The starting design was a 119-residue nanobody, and it sat against a mostly loop-built surface of a gamma-glutamylcyclotransferase family protein from Paenibacillus.

The target sequence was: MRNEKTHLLFVYGTLRLGESNHGLLEGSRCAVPEACIEGTLVDTGYGYPAVRQGTGRVYGEIYEIDEETLRRIDALEDYYGPGDPRNLYERVQTTAGTDRGDIPVLAYVSDRFAGASPIPSGDWRQYRKAKTS

The nanobody began as: QVQLVESGGGLVQAGGSLRLSCAASGYTDSISWYGWYRQAPGKERELVAGIRAPIGSTYYADSVKGRFTISRDNAKNTVYLQMNSLKPEDTAVYYCAAVLRGSSDYTYWGQGTQVTVSS

All structures and outcomes here were computed rather than measured, and may not reflect real binding. Residues are numbered sequentially along each chain, not by an antibody scheme.

The binder's CDR2 reached the target's Tyr46, Asp78, Leu88, Arg112 and Phe113, while CDR3 lay along Asp78 and Tyr80. Trp33 in CDR1 rested against the target's Arg86, and framework Leu47 against its Pro85. Each step mutated the best design so far, the template.

We begin with Arg52→Asn and Gly102→Ser. In CDR2, Arg52 had formed a salt bridge with the target's Asp78, hydrogen-bonded to its Arg86 backbone and leaned on Leu88. In CDR3, Gly102 had hydrogen-bonded to Asp78 through its backbone. Together, the mutations were predicted to impair binding, and no reliable pose emerged. Asparagine lacks arginine's reach and charge, a plausible cause, though the serine may have contributed.

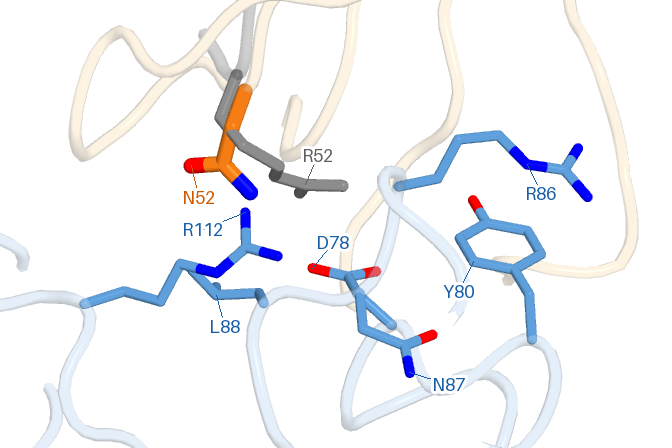
Arg52→Asn near the target's Asp78, Arg86 and Leu88, with the old side chain gray, the new one orange and target residues blue. These views use one predicted model apiece and draw its polar contacts as dashes; a bond that most other predictions lack is treated as absent in the text.

The next step paired Arg52→Tyr with Tyr59→Ile, replacing the same arginine and a CDR2 ring that lay against the target's Pro85. According to the prediction, this variant bound worse than the template. Its placement was uncertain. Losing the salt bridge, the ring against proline, or both could explain that.

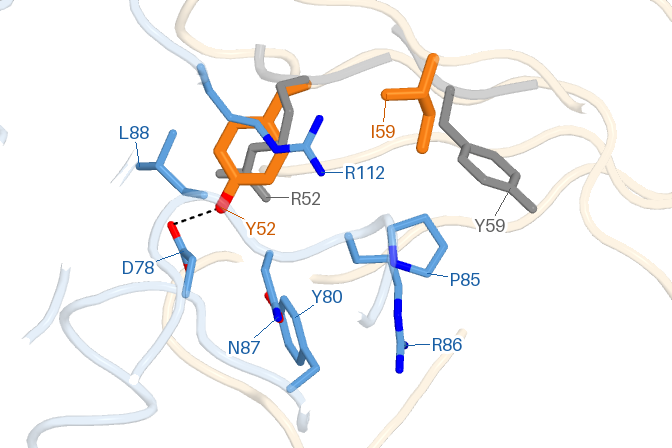
Arg52→Tyr and Tyr59→Ile, with the target's Asp78, Pro85, Arg86 and Leu88.

Then came Ile55→Met, at a CDR2 residue nestled among the target's Tyr46, Arg112 and Phe113. So here was the deal with this variant: it was expected to bind worse. The model could not settle on a pose. Methionine is also hydrophobic, but longer and more flexible, so shape may have mattered here.

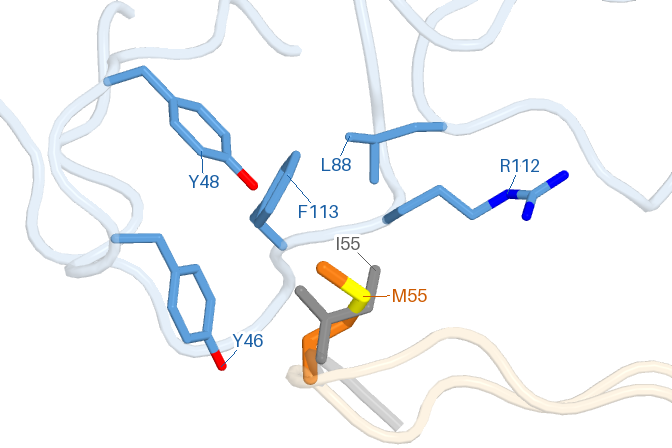
Ile55→Met among the target's Tyr46, Arg112 and Phe113.

Ser57→Gly removed a CDR2 side chain that only grazed the target's Arg112. With it introduced, predicted affinity fell, and the docking became unreliable. So faint a contact hardly explained the loss, although glycine may have loosened the loop.

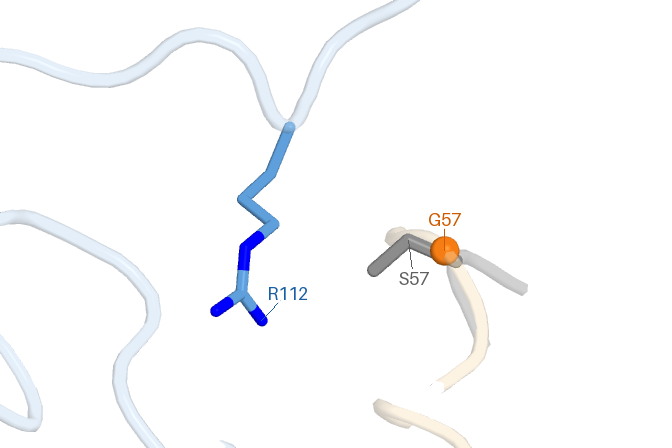
Ser57→Gly laid onto the template's pose, beside the target's Arg112.

Pro54→Ala and Ser57→Asn changed that serine again, along with a CDR2 proline resting on the target's Tyr46. Modeling suggested that the binder lost affinity. No dependable arrangement was found. Alanine offers less surface and rigidity than proline, but its effect could not be separated from the asparagine's.

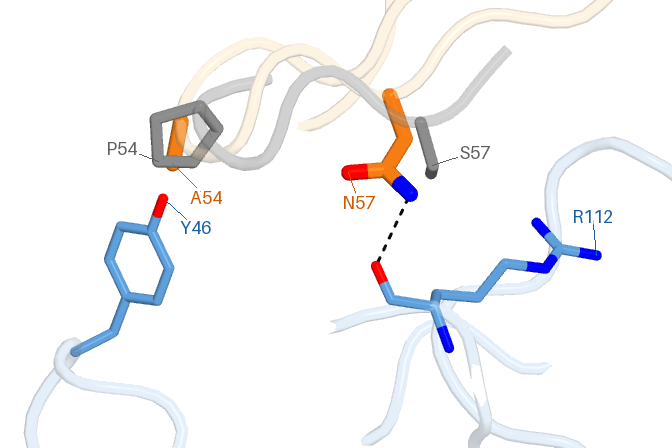
Pro54→Ala and Ser57→Asn, with the target's Tyr46 and Arg112.

Arg52→Asp was evaluated alone, reversing the charge that paired with the target's Asp78. This binder was predicted to bind more weakly than the template, and it had no trustworthy pose. Two carboxylates would be expected to repel. Like asparagine and tyrosine before it, aspartate could not supply the salt bridge, which pointed to a need for arginine's long, positive side chain.

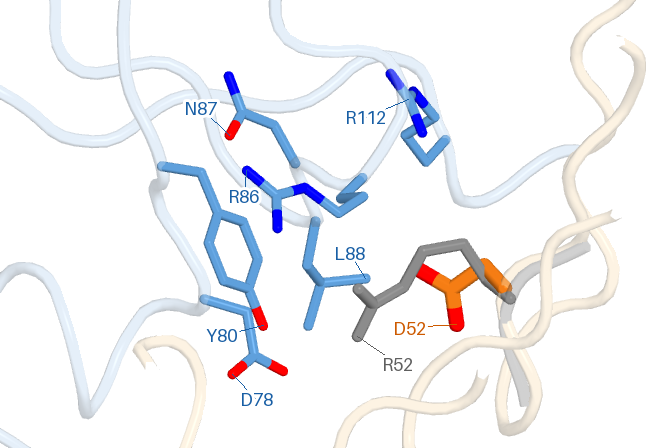
Arg52→Asp laid onto the template's pose, near the target's Asp78, Arg86 and Leu88.

Ile55→Thr returned to the isoleucine between the target's Tyr46, Arg112 and Phe113. In the model, this mutation impaired binding and left the interface unresolved. Threonine keeps the branching but is smaller and polar, probably a poor match for two aromatic rings.

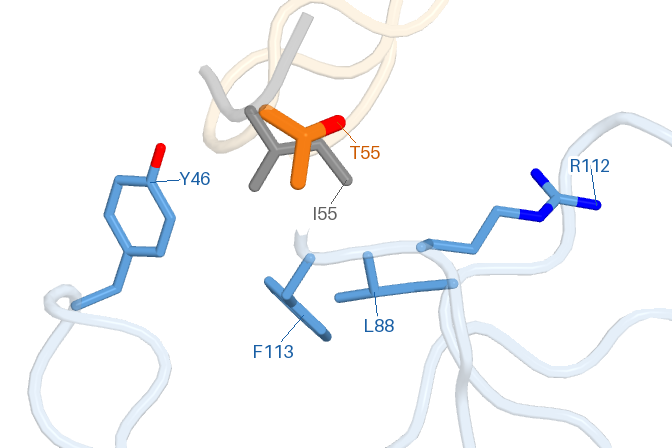
Ile55→Thr beside the target's Tyr46, Arg112 and Phe113.

Gly102→Gln added a side chain where CDR3 had offered only a backbone hydrogen bond to the target's Asp78. According to the prediction, the variant bound better than the template. Gln102 kept that bond, lay against the target's helical Leu76 and hydrogen-bonded to its backbone. These gains apparently outweighed the loss of contact between the binder's Val99 and Ser104 and the target's Tyr80. This design became the template.

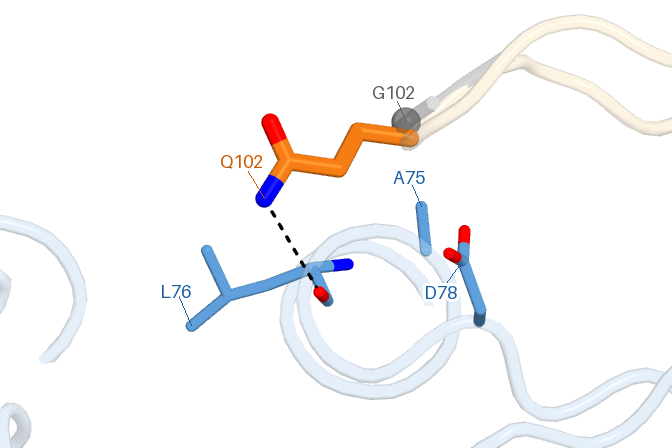
Gly102→Gln with the target's Ala75, Leu76 and Asp78.

Gln102→Tyr then put a ring in place of the glutamine touching the target's Leu76 and Asp78. The computed verdict was that it bound far worse. No convincing pose remained. A slender, flexible side chain could presumably fit beside the helix where a rigid ring could not.

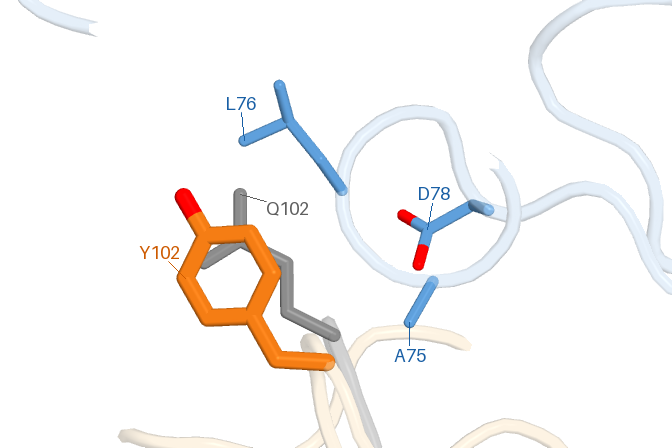
Gln102→Tyr with the target's Ala75, Leu76 and Asp78.

Pro54→Ile and Ile55→Val altered both binder residues on the target's Tyr46, the second of which also met Arg112 and Phe113. With the pair introduced, predicted affinity fell sharply, and the binder's position became uncertain. Either the missing proline ring or the shorter valine might have spoiled the fit.

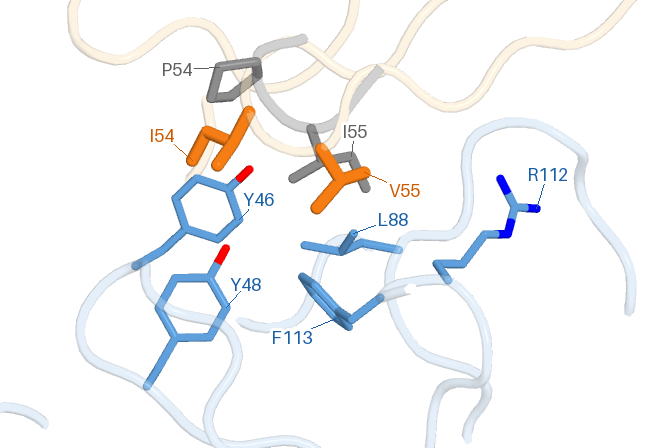
Pro54→Ile and Ile55→Val near the target's Tyr46, Arg112 and Phe113.

Ile55→Tyr came with Thr107→Asn, changing the isoleucine in that aromatic patch and a CDR3 threonine that just brushed the target's Arg86. Modeling suggested a large loss of affinity, with no reliable complex. Crowding by tyrosine seemed the likelier cause, given the earlier results at position 55, but neither mutation was tested alone.

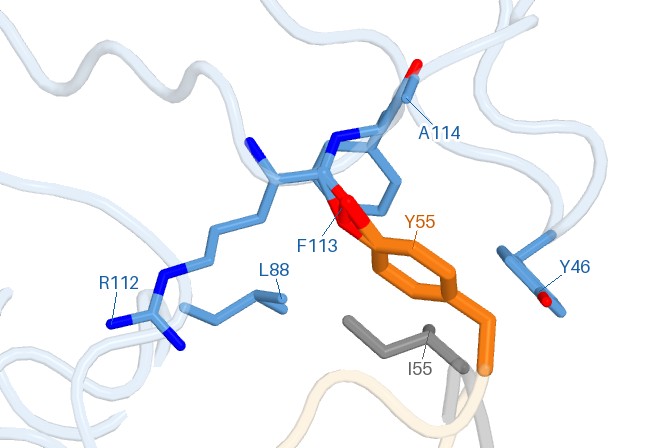
Ile55→Tyr among the target's Tyr46, Arg112 and Phe113.

Ile55→Leu was evaluated next, merely moving a branch in the side chain facing the target's Tyr46, Arg112 and Phe113. This binder was predicted to bind much more weakly than the template. It could not be placed with confidence. Since leucine matches isoleucine in size and greasiness, the site seemed to depend on isoleucine's particular shape.

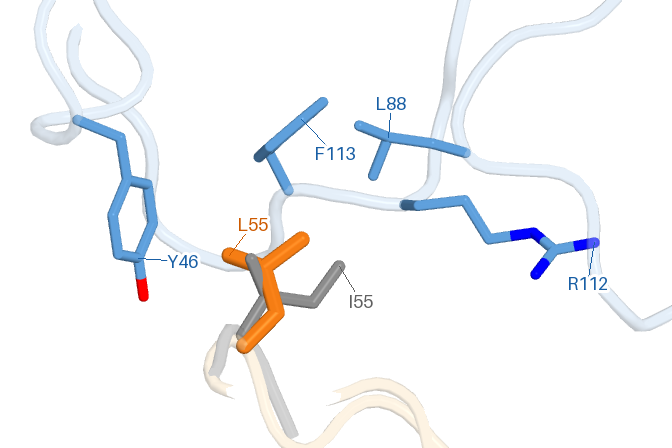
Ile55→Leu laid onto the template's pose, with the target's Tyr46, Arg112 and Phe113.

Ser57→Tyr enlarged the serine at the fringe of the target's Arg112. When introduced, it was predicted to improve binding. Tyr57 now lay against Arg112, and aromatic rings suit arginine's flat, charged end and its hydrocarbon stem. Neither glycine nor asparagine had offered such a broad surface. The tyrosine joined Gln102 in the template.

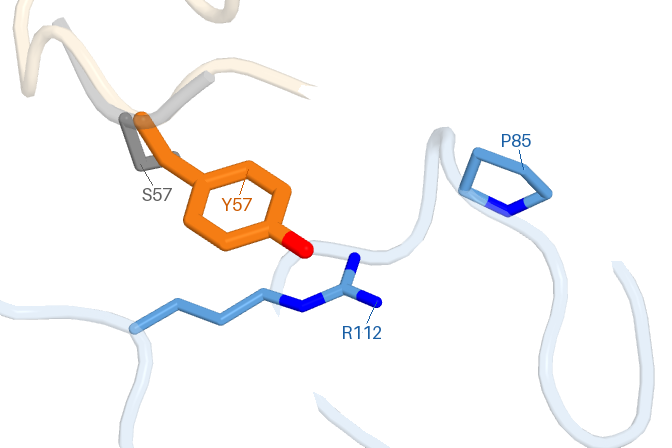
Ser57→Tyr with the target's Pro85 and Arg112.

Arg101→Tyr replaced a CDR3 arginine in only marginal contact with the target's Asp78. According to the prediction, the variant bound worse than the template. Tyr101 settled against Asp78 and hydrogen-bonded to the target's Leu76 backbone, while Gln102 lost its own bond there. The new contacts were thus partly a trade, and removing a positive charge near Asp78 may have cost more than they returned.

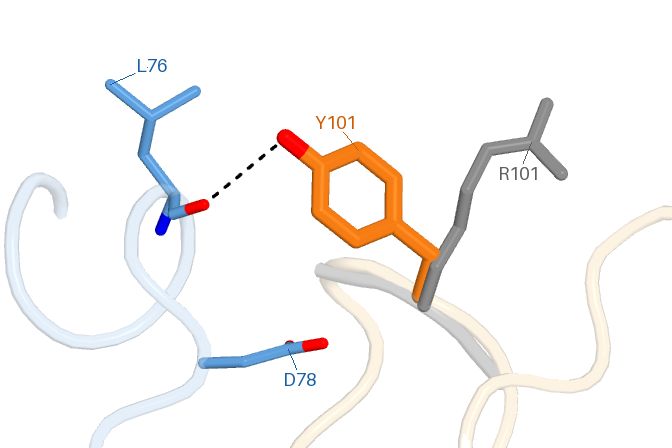
Arg101→Tyr with the target's Leu76 and Asp78.

Tyr59→Trp enlarged the ring lying on the target's Pro85. Here the upshot was that it was expected to bind about the same. Trp59 made the same contact, suggesting that either aromatic face could cover the proline. The template kept its tyrosine.

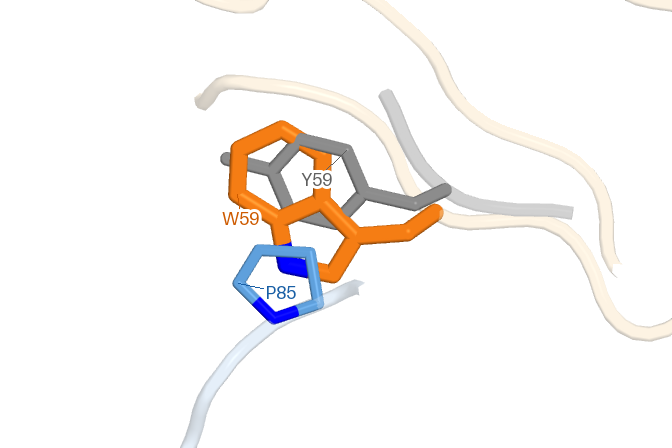
Tyr59→Trp against the target's Pro85.

Ser104→Thr and Asp105→Gly changed neighbors in CDR3. The serine had been skimming the target's Ala75 and Tyr80, and the aspartate had no consistent partner. With both introduced, predicted affinity rose. Thr104 only grazed Tyr80, Gly105 lightly met Tyr80 and Arg86, and Gln102 lost its hydrogen bond to the Leu76 backbone, so the contacts did not explain the gain. Shedding a negative charge or letting the loop relax may have helped, but neither mutation could be credited alone. Both were kept.

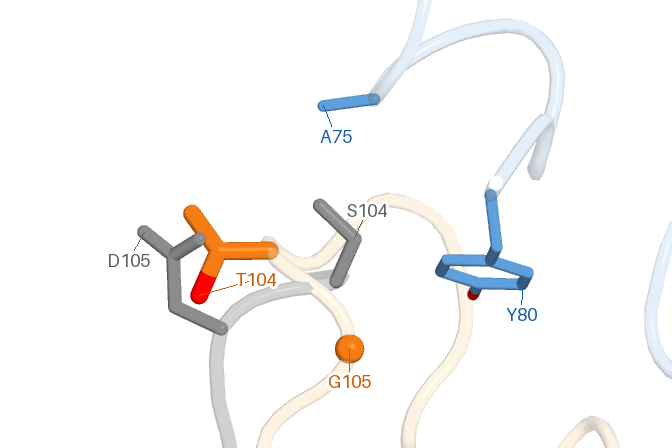
Ser104→Thr and Asp105→Gly with the target's Ala75 and Tyr80.

That design was the best overall, carrying Ser57→Tyr, Gly102→Gln, Ser104→Thr and Asp105→Gly. It was predicted to bind far better than the starting nanobody, with a confidently modeled interface.

Its sequence was: QVQLVESGGGLVQAGGSLRLSCAASGYTDSISWYGWYRQAPGKERELVAGIRAPIGYTYYADSVKGRFTISRDNAKNTVYLQMNSLKPEDTAVYYCAAVLRQSTGYTYWGQGTQVTVSS

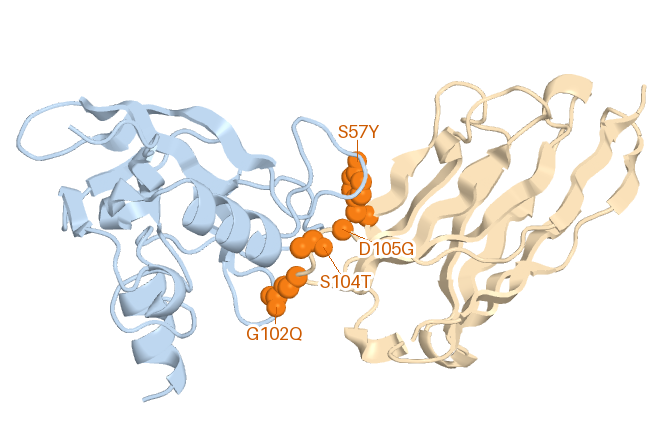
The final complex, with the target pale blue, the binder pale orange and side chains that differ from the start as orange spheres.

So what did this target want from a binder? The predictions favored a long, positive arginine at position 52, bridging to the target's Asp78 and reaching its Arg86 backbone and Leu88. They favored isoleucine specifically at 55, among Tyr46, Arg112 and Phe113, with Pro54 beside it, although that proline was never changed alone. Aromatic rings suited position 57, against the target's Arg112, and position 59, where tyrosine or tryptophan covered Pro85. The binder's Trp33 and Leu47, never varied, also lay on Pro85, with Trp33 extending to Arg86.

In CDR3, the predictions favored a flexible glutamine at 102, resting on the target's Leu76 and keeping the backbone bond to Asp78, along with threonine and glycine as a pair at 104 and 105. They argued against giving up the positive charge at 52, putting glycine at 57 or tyrosine at 101 or 102, and making even conservative swaps at 55.